# Reading a nanobody interface on a Schlafen AlbA-2 domain protein

The surface this nanobody covers on its target, a bacterial Schlafen AlbA-2 domain-containing protein, combines polar loops, short strands and a lysine-bearing helix. The structures and binding effects described here are inferred by computation, not observed in experiments.

Target sequence: MNSETNRIEYKQELIDDLEKEAIAFLNYHEGGVIYIGIDKTGKAVGVSDIDGDMLKIKDRLKNNIMPSCLGLFDVSVEGVDSKNVIKITLASGTEKPYYIKKLGMSERGTFIRVGTSAEPMPVKMIESLFAKRTRNSIGKIKSPNQNLTFEQLKIYYEGSGKTLNQQFTSNLELITEEGEYNYVAYLLADTNGISVKVAKYNGFDRVDLTENNEYGYCSLIKATKQVLFITIIPRKCHLNLSSLMIELRLHHLAVCHKA

Starting nanobody: QVQLVESGGGLVQAGGSLRLSCAASGFSSDIYELAWYRQAPGKEREWVAAILIPGDIIKYADSVKGRFTISRDNAKNTVYLQMNSLKPEDTAVYYCYVESTDDYWGQGTQVTVSA

A model of the two together, with the target as the first chain:
Amino acid sequence: MNSETNRIEYKQELIDDLEKEAIAFLNYHEGGVIYIGIDKTGKAVGVSDIDGDMLKIKDRLKNNIMPSCLGLFDVSVEGVDSKNVIKITLASGTEKPYYIKKLGMSERGTFIRVGTSAEPMPVKMIESLFAKRTRNSIGKIKSPNQNLTFEQLKIYYEGSGKTLNQQFTSNLELITEEGEYNYVAYLLADTNGISVKVAKYNGFDRVDLTENNEYGYCSLIKATKQVLFITIIPRKCHLNLSSLMIELRLHHLAVCHKA
Amino acid sequence: QVQLVESGGGLVQAGGSLRLSCAASGFSSDIYELAWYRQAPGKEREWVAAILIPGDIIKYADSVKGRFTISRDNAKNTVYLQMNSLKPEDTAVYYCYVESTDDYWGQGTQVTVSA
């Protein structure tokens, strides 16, 4: 075999670092391959218990990595120089960041491939990937209340010289694929049962806090249209809006679509 | 709008040097990785060098170690590839790669190394 690359990792035997290497590839834009039974020089040494090690690998990847990476890996046997080796193929994951379950989403449990090595993922990258993942998922969460009204939203758009058409829930991405109101719709409805805290920053980073306010009900529409916001929710809130607040800072101008 | 503008490619004799530049603009998020890739005619694109930010962890492909140097200038949002002791095997289109919240590729710059 040739030398290791940015997409190829060699392991002489199955060791404790399996999850670290797999996570690094799941978080990497190209994915990659881990060979078990090849030394660092690319020489095949083989695996003594192929079937046993394949079962251990599948079990460890299934149970020890968050979020689930099922469907993102394949474990097979390959013949190299008259030796049997295990080939673990890993896709680039779509729900980054991936991390070791027991260590959590931290620099200790989260890794990224850099050249031929798995490196701890920087904290700011972890936070940014998690915010993006949360933003992408919030439109998929079904609203706890399906009896929603949007008169304040209509008034807001009329004040901007626009009229919401009858397809506004679809056009503004307020419904799930199943056609039910999503959690964005719940937050933008005339009434909801939640307090939303908004932190306002000067500029596009989180350095200069200029406001830290708590908004009820439909006030969020005004906040998202005029400044980049971070909404800070008390830990007692049963909804984890800290992820929503990060998402609002990044891109929630798109939730309130101006056609 | 994100833009990656590569420059510095060209024709050079074996043993010569070139310095590639990639100017990055329009990013609203932090940049986490800067890299160079290359693609020779009829071959798959291959990784050449990368910088992980922060910490400036730098890695090279074995084929270019000791000959190529990747670097960056944060003030100008620019990544460089200094290529020394060039060989005909280094002939390829060189691509700048930037990872932030999403990944971005440059259009490529041709490097041709004559015997």

Residues are numbered sequentially along each chain, without an antibody numbering scheme. Substitutions are always in the binder, and each variant is compared with its parent, the best design so far.

## 1. Asp30Glu/Ile57Trp

Asp30 in CDR1 grazes target Lys124, and Ile57 in CDR2 packs against target Glu119. What happens when both grow?

The variant is far less likely to bind, by the model, and is dropped. It has no reliable pose. Tryptophan may crowd the target strand, but neither substitution can be blamed separately.

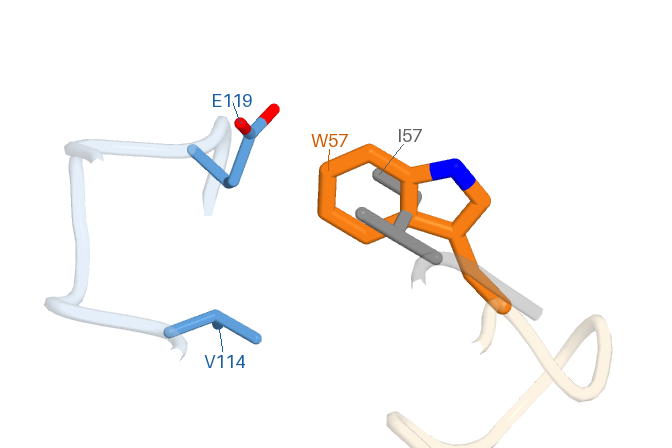
Ile57Trp beside target Val114 and Glu119, with the old side chain gray, the new one orange and target residues blue. Throughout, dashed lines are the polar contacts of just the one model drawn; some don't hold up in repeat predictions, and the text doesn't count them.

## 2. Tyr97Gln/Thr101Asp

In CDR3, Tyr97 packs against and hydrogen-bonds to target His29, while the Thr101 backbone bonds to target Lys132. How do glutamine and aspartate fare?

The pair is predicted to be tolerated, with no gain, so the parent stays. Gln97 only brushes His29, but binder Asp103 now packs there, perhaps compensating. Asp101 keeps the backbone bond, which needs no particular side chain.

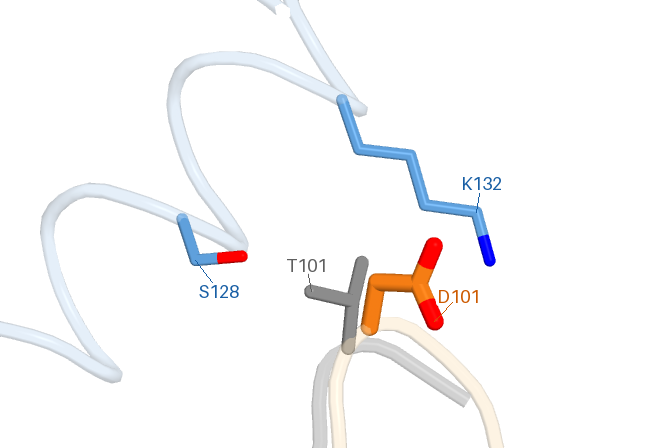
Thr101Asp with target Ser128 and Lys132.

## 3. Tyr97Phe/Asp103Asn

Tyr97 bonds to target His29, which CDR3's Asp103 hardly reaches. What follows from removing the hydroxyl of one and the charge of the other?

This variant is expected to be a stronger binder and becomes the parent. Phe97 and Asn103 both pack against His29, so the tyrosine's hydrogen bond appears dispensable. A neutral residue at 103 may also sit more easily near target Glu30, though the two effects are not separated.

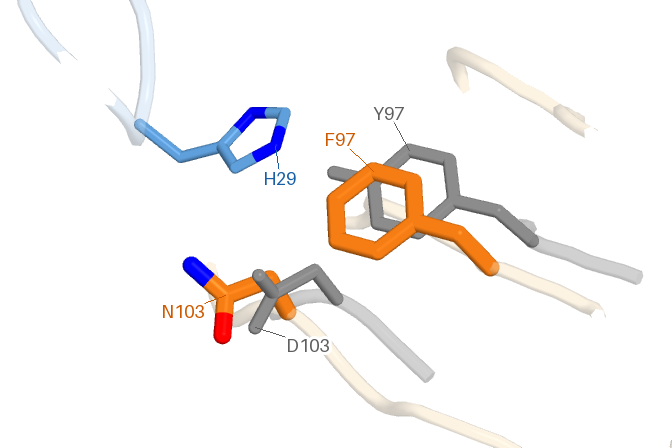
Tyr97Phe/Asp103Asn around target His29.

## 4. Tyr32Asn/Thr101Leu

Tyr32 in CDR1 lies along target Lys124, Met125 and Ser128, hydrogen-bonding to Ser128 and the Lys124 backbone. Thr101 touches Ser128 and bonds to Lys132. What does a smaller residue at 32 do alongside leucine at 101?

The variant is about as likely to bind, by the model, and is not kept. The pose shifts, leaving Asn32 against Met125 alone. Leu101 keeps its backbone bond and adds packing on Lys132, possibly offsetting the loss.

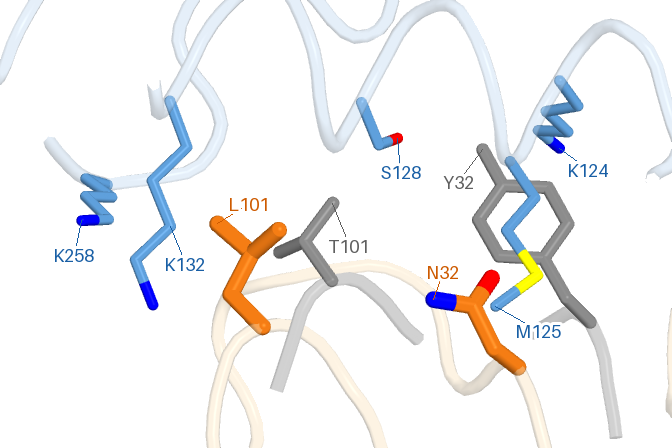
Tyr32Asn/Thr101Leu near target Lys124, Met125, Ser128 and Lys132.

## 5. Asp30Ile/Asp102Asn

Asp30 skims target Lys124, and Asp102 in CDR3 forms a salt bridge with target Lys132. What is the effect of neutralizing both?

The pair is predicted to be severely damaging and is discarded. Ile30 makes no lasting contact, Asn102 scarcely meets Lys132, and binder Tyr32 leaves Lys124 as the pose moves. Losing the salt bridge is a plausible cause, since an amide cannot supply the charge.

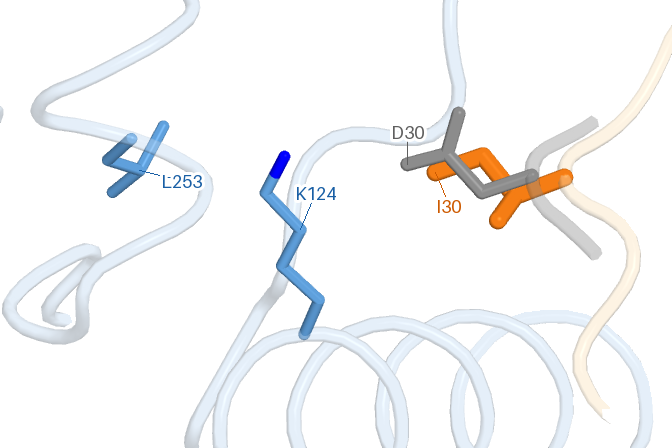
Asp30Ile near target Lys124.

## 6. Tyr32Met/Thr101Asn

Tyr32 and Thr101 both rest on the target helix, sharing Ser128. How do methionine and asparagine compare?

They are predicted to be tolerated, leaving the parent in place. In a shifted pose, Met32 packs on Met125 and Asn101 retains the backbone bond to Lys132. Binder Asp102 loses its salt bridge, but new CDR2 packing on target Met125 and Val114 may make up for it.

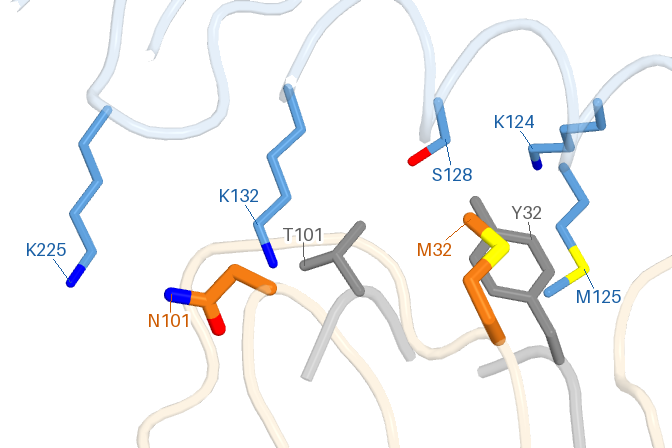
Tyr32Met/Thr101Asn with target Lys124, Met125, Ser128 and Lys132.

## 7. Tyr32Arg/Asp102Tyr

Tyr32 contacts the target helix around Lys124, and Asp102 pairs with its Lys132. What if one becomes basic and the other aromatic?

A much weaker binder is expected, and the parent stands. The pose shifts and Tyr102 finds no steady partner. Arg32 packs on target Met125 and Leu129 but lies close to Lys132, so repulsion probably compounds the missing salt bridge.

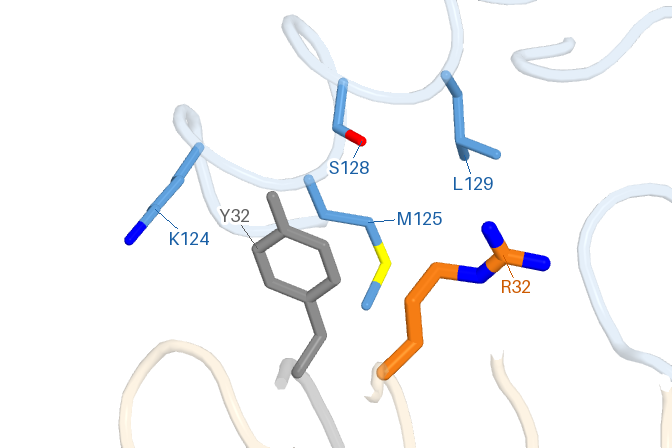
Tyr32Arg beside target Lys124, Met125, Ser128 and Leu129.

## 8. Glu33Ile/Glu99Gln

Glu33 in CDR1 lightly touches target Tyr28 and Arg113, while Glu99 in CDR3 grazes target Asn27, His29 and Met125. What does removing these charges do?

The pair is predicted to be advantageous and is carried forward. Gln99 packs on Met125, and Ile33 just reaches target Ile112. Neither glutamate had a salt bridge, so neutral replacements may lower the cost of shedding water at the interface.

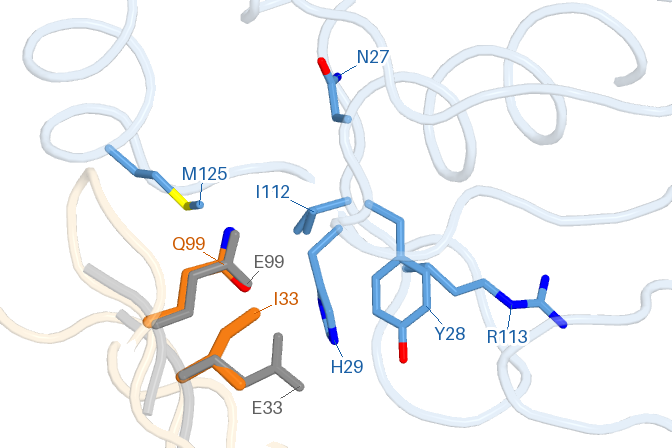
Glu33Ile/Glu99Gln among target Asn27, Tyr28, His29, Ile112, Arg113 and Met125.

## 9. Asp30Ser/Asp102Gly

Asp30 brushes target Lys124, and Asp102 bridges to target Lys132. How do smaller, neutral residues fare?

Binding is far less likely, by the model, and the variant is set aside. No dependable pose emerges. Glycine removes the charge pair and may loosen CDR3, although serine's share is unknown.

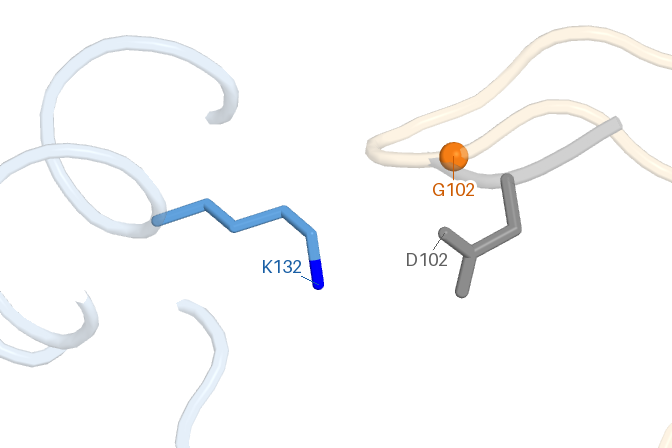
Asp102Gly with target Lys132.

## 10. Asp30Tyr/Ile33Ala

Asp30 and Ile33 make only glancing contact with target Lys124 and Ile112, respectively. What comes of enlarging one and trimming the other?

The change is predicted to be very damaging, so the parent remains. Tyr30 packs on Lys124, while Ala33 has no steady contact. Alanine may leave a gap, but these contacts do not explain so large a drop.

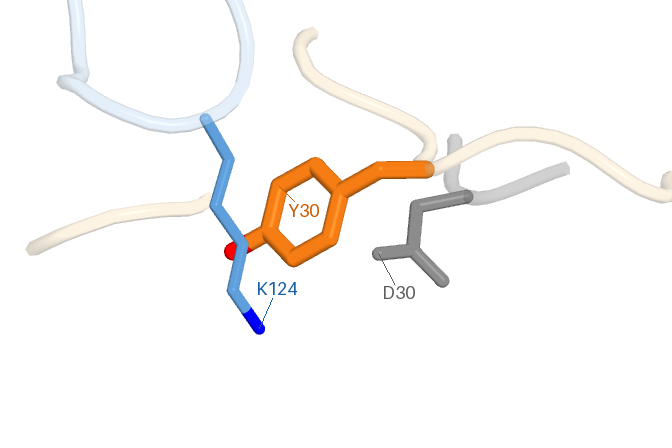
Asp30Tyr beside target Lys124.

## 11. Asp30Gly/Thr101Lys

Asp30 sits at the edge of target Lys124, and Thr101 packs on target Ser128. What do glycine and lysine bring?

This variant is expected to be a far weaker binder and is dropped. Its pose is unreliable. Because position 101 has accepted aspartate, leucine and asparagine, repulsion between Lys101 and target Lys132 is a reasonable suspect, though Gly30 may contribute.

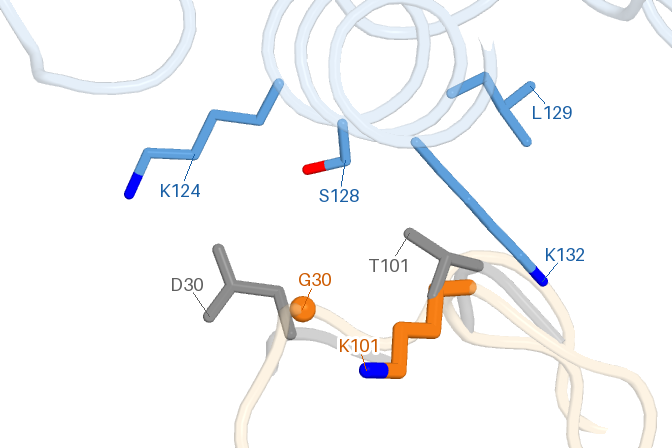
Asp30Gly/Thr101Lys laid onto the parent's pose, with target Lys124, Ser128, Leu129 and Lys132.

## 12. Asp102Gly/Asn103Ala

Asp102 pairs with target Lys132, and Asn103 packs on target His29. What happens when both shrink?

The variant is less likely to bind, by the model, and is not kept. Ala103 still packs on His29, whereas Gly102 loses contact, again suggesting that the aspartate matters. Binder Tyr37 also loses its hydrogen bond to His29.

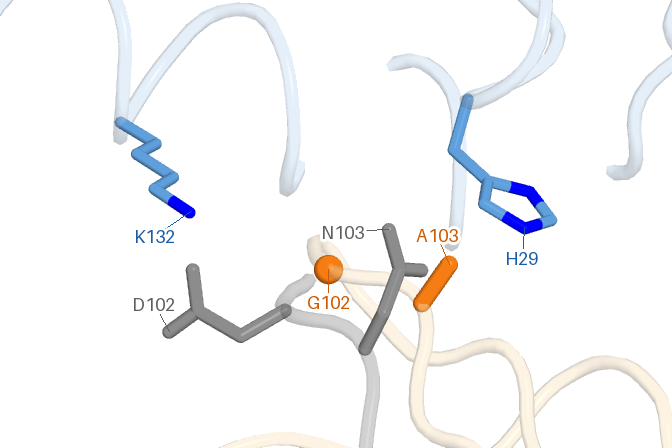
Asp102Gly/Asn103Ala with target His29 and Lys132.

## 13. Lys59Trp/Phe97Leu

Lys59 in CDR2 packs on target Val114 and Gly115, bonds to Ser117 and forms a salt bridge with Glu119. Phe97 rests on target His29. How do tryptophan and leucine perform?

They are predicted to be strongly damaging, and the parent is retained. Trp59 packs on Val114 and Glu119 without the polar bonds, and Leu97 merely grazes target Tyr28. The pose shifts, pulling binder Tyr32 off Lys124 and Met125. Added bulk at 59 and the missing ring at 97 could both be responsible.

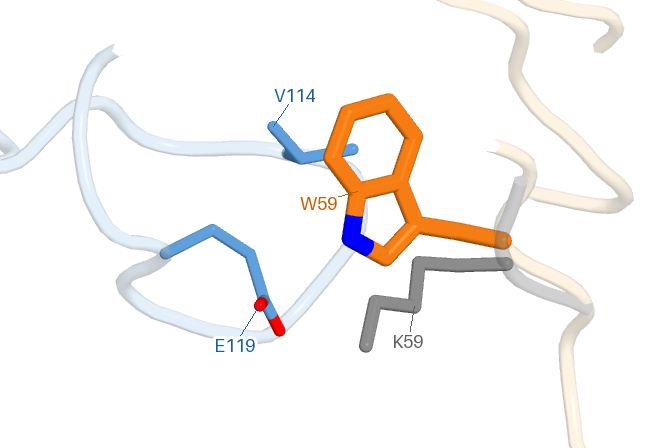
Lys59Trp near target Val114 and Glu119, with the parent laid onto the variant's pose.

## 14. Tyr32Met/Leu52Met

Tyr32 packs and hydrogen-bonds along the target helix, while Leu52 in CDR2 touches target Val114 and Pro122. What do two methionines do?

A stronger binder is expected, and this becomes the parent. Met32 packs on target Pro122 and Lys124, Met52 adds Glu119 to its contacts, and binder Ile33 settles against Ile112 and Met125. Flexible nonpolar chains may fit this patch well enough to outweigh the lost polar bonds, including those of binder Lys59. Met32 brought no gain in variant 6, so Met52 or the combination may be what counts.

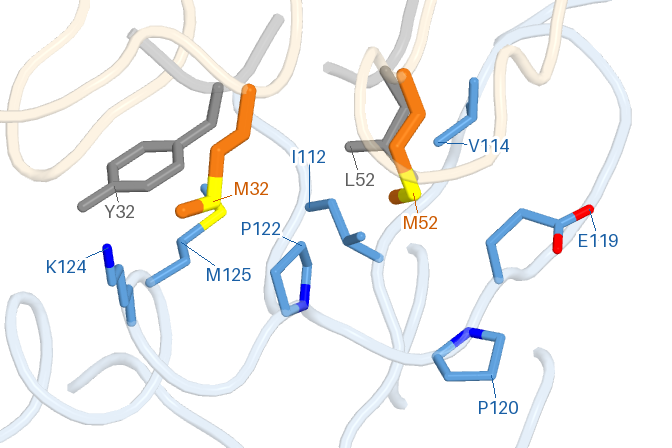
Tyr32Met/Leu52Met among target Ile112, Val114, Glu119, Pro122, Lys124 and Met125.

## 15. Gly26Asp/Asp30Thr

In CDR1, Gly26 has no steady target contact, and Asp30 barely reaches target Lys124. What does relocating the acid do?

The pair is predicted to be tolerated without benefit, so the parent stays. Neither new residue holds a contact. Asp30 therefore seems replaceable, at least with Asp26 present, and the earlier losses involving it may owe much to the accompanying substitutions.

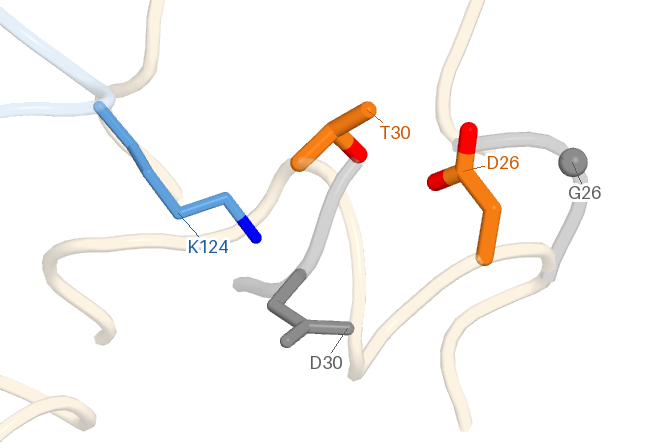
Gly26Asp/Asp30Thr with target Lys124.

## What the target asks of a binder

The best design is variant 14, carrying Tyr32Met/Glu33Ile/Leu52Met/Tyr97Phe/Glu99Gln/Asp103Asn. Its interface is modelled with confidence, and it is expected to be a much stronger binder than the starting nanobody.

Final nanobody: QVQLVESGGGLVQAGGSLRLSCAASGFSSDIMILAWYRQAPGKEREWVAAIMIPGDIIKYADSVKGRFTISRDNAKNTVYLQMNSLKPEDTAVYYCFVQSTDNYWGQGTQVTVSA

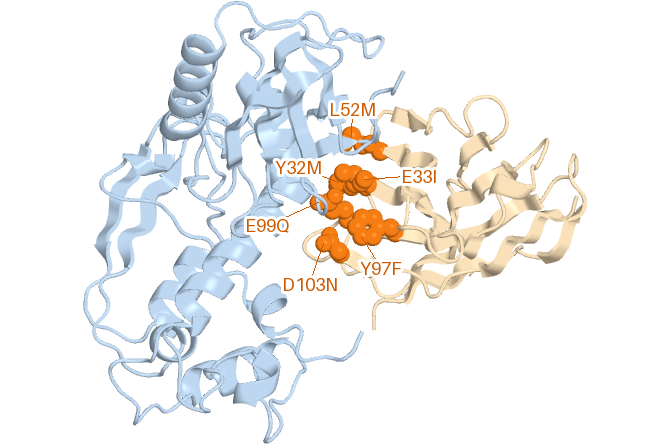
The final complex, with the target pale blue, the binder pale orange and side chains that differ from the start as orange spheres.

The predictions favor nonpolar side chains at binder positions 32, 33 and 52, covering target Ile112, Val114, Pro122 and Met125. Around target His29 they favor an aromatic ring at 97 and neutral amides at 99 and 103. In the final model, Gln99 hydrogen-bonds to His29 and the Asn27 backbone. Binder framework residues Tyr37, Trp47 and Asp62 also contact the target's loops, but their importance is untested.

Near target Lys132, the predictions favor keeping binder Asp102, since every variant replacing it fares worse, while position 101 is more permissive. They argue against positive charge at 32 or 101 and tryptophan at 57 or 59, though each of those warnings rests on a paired substitution.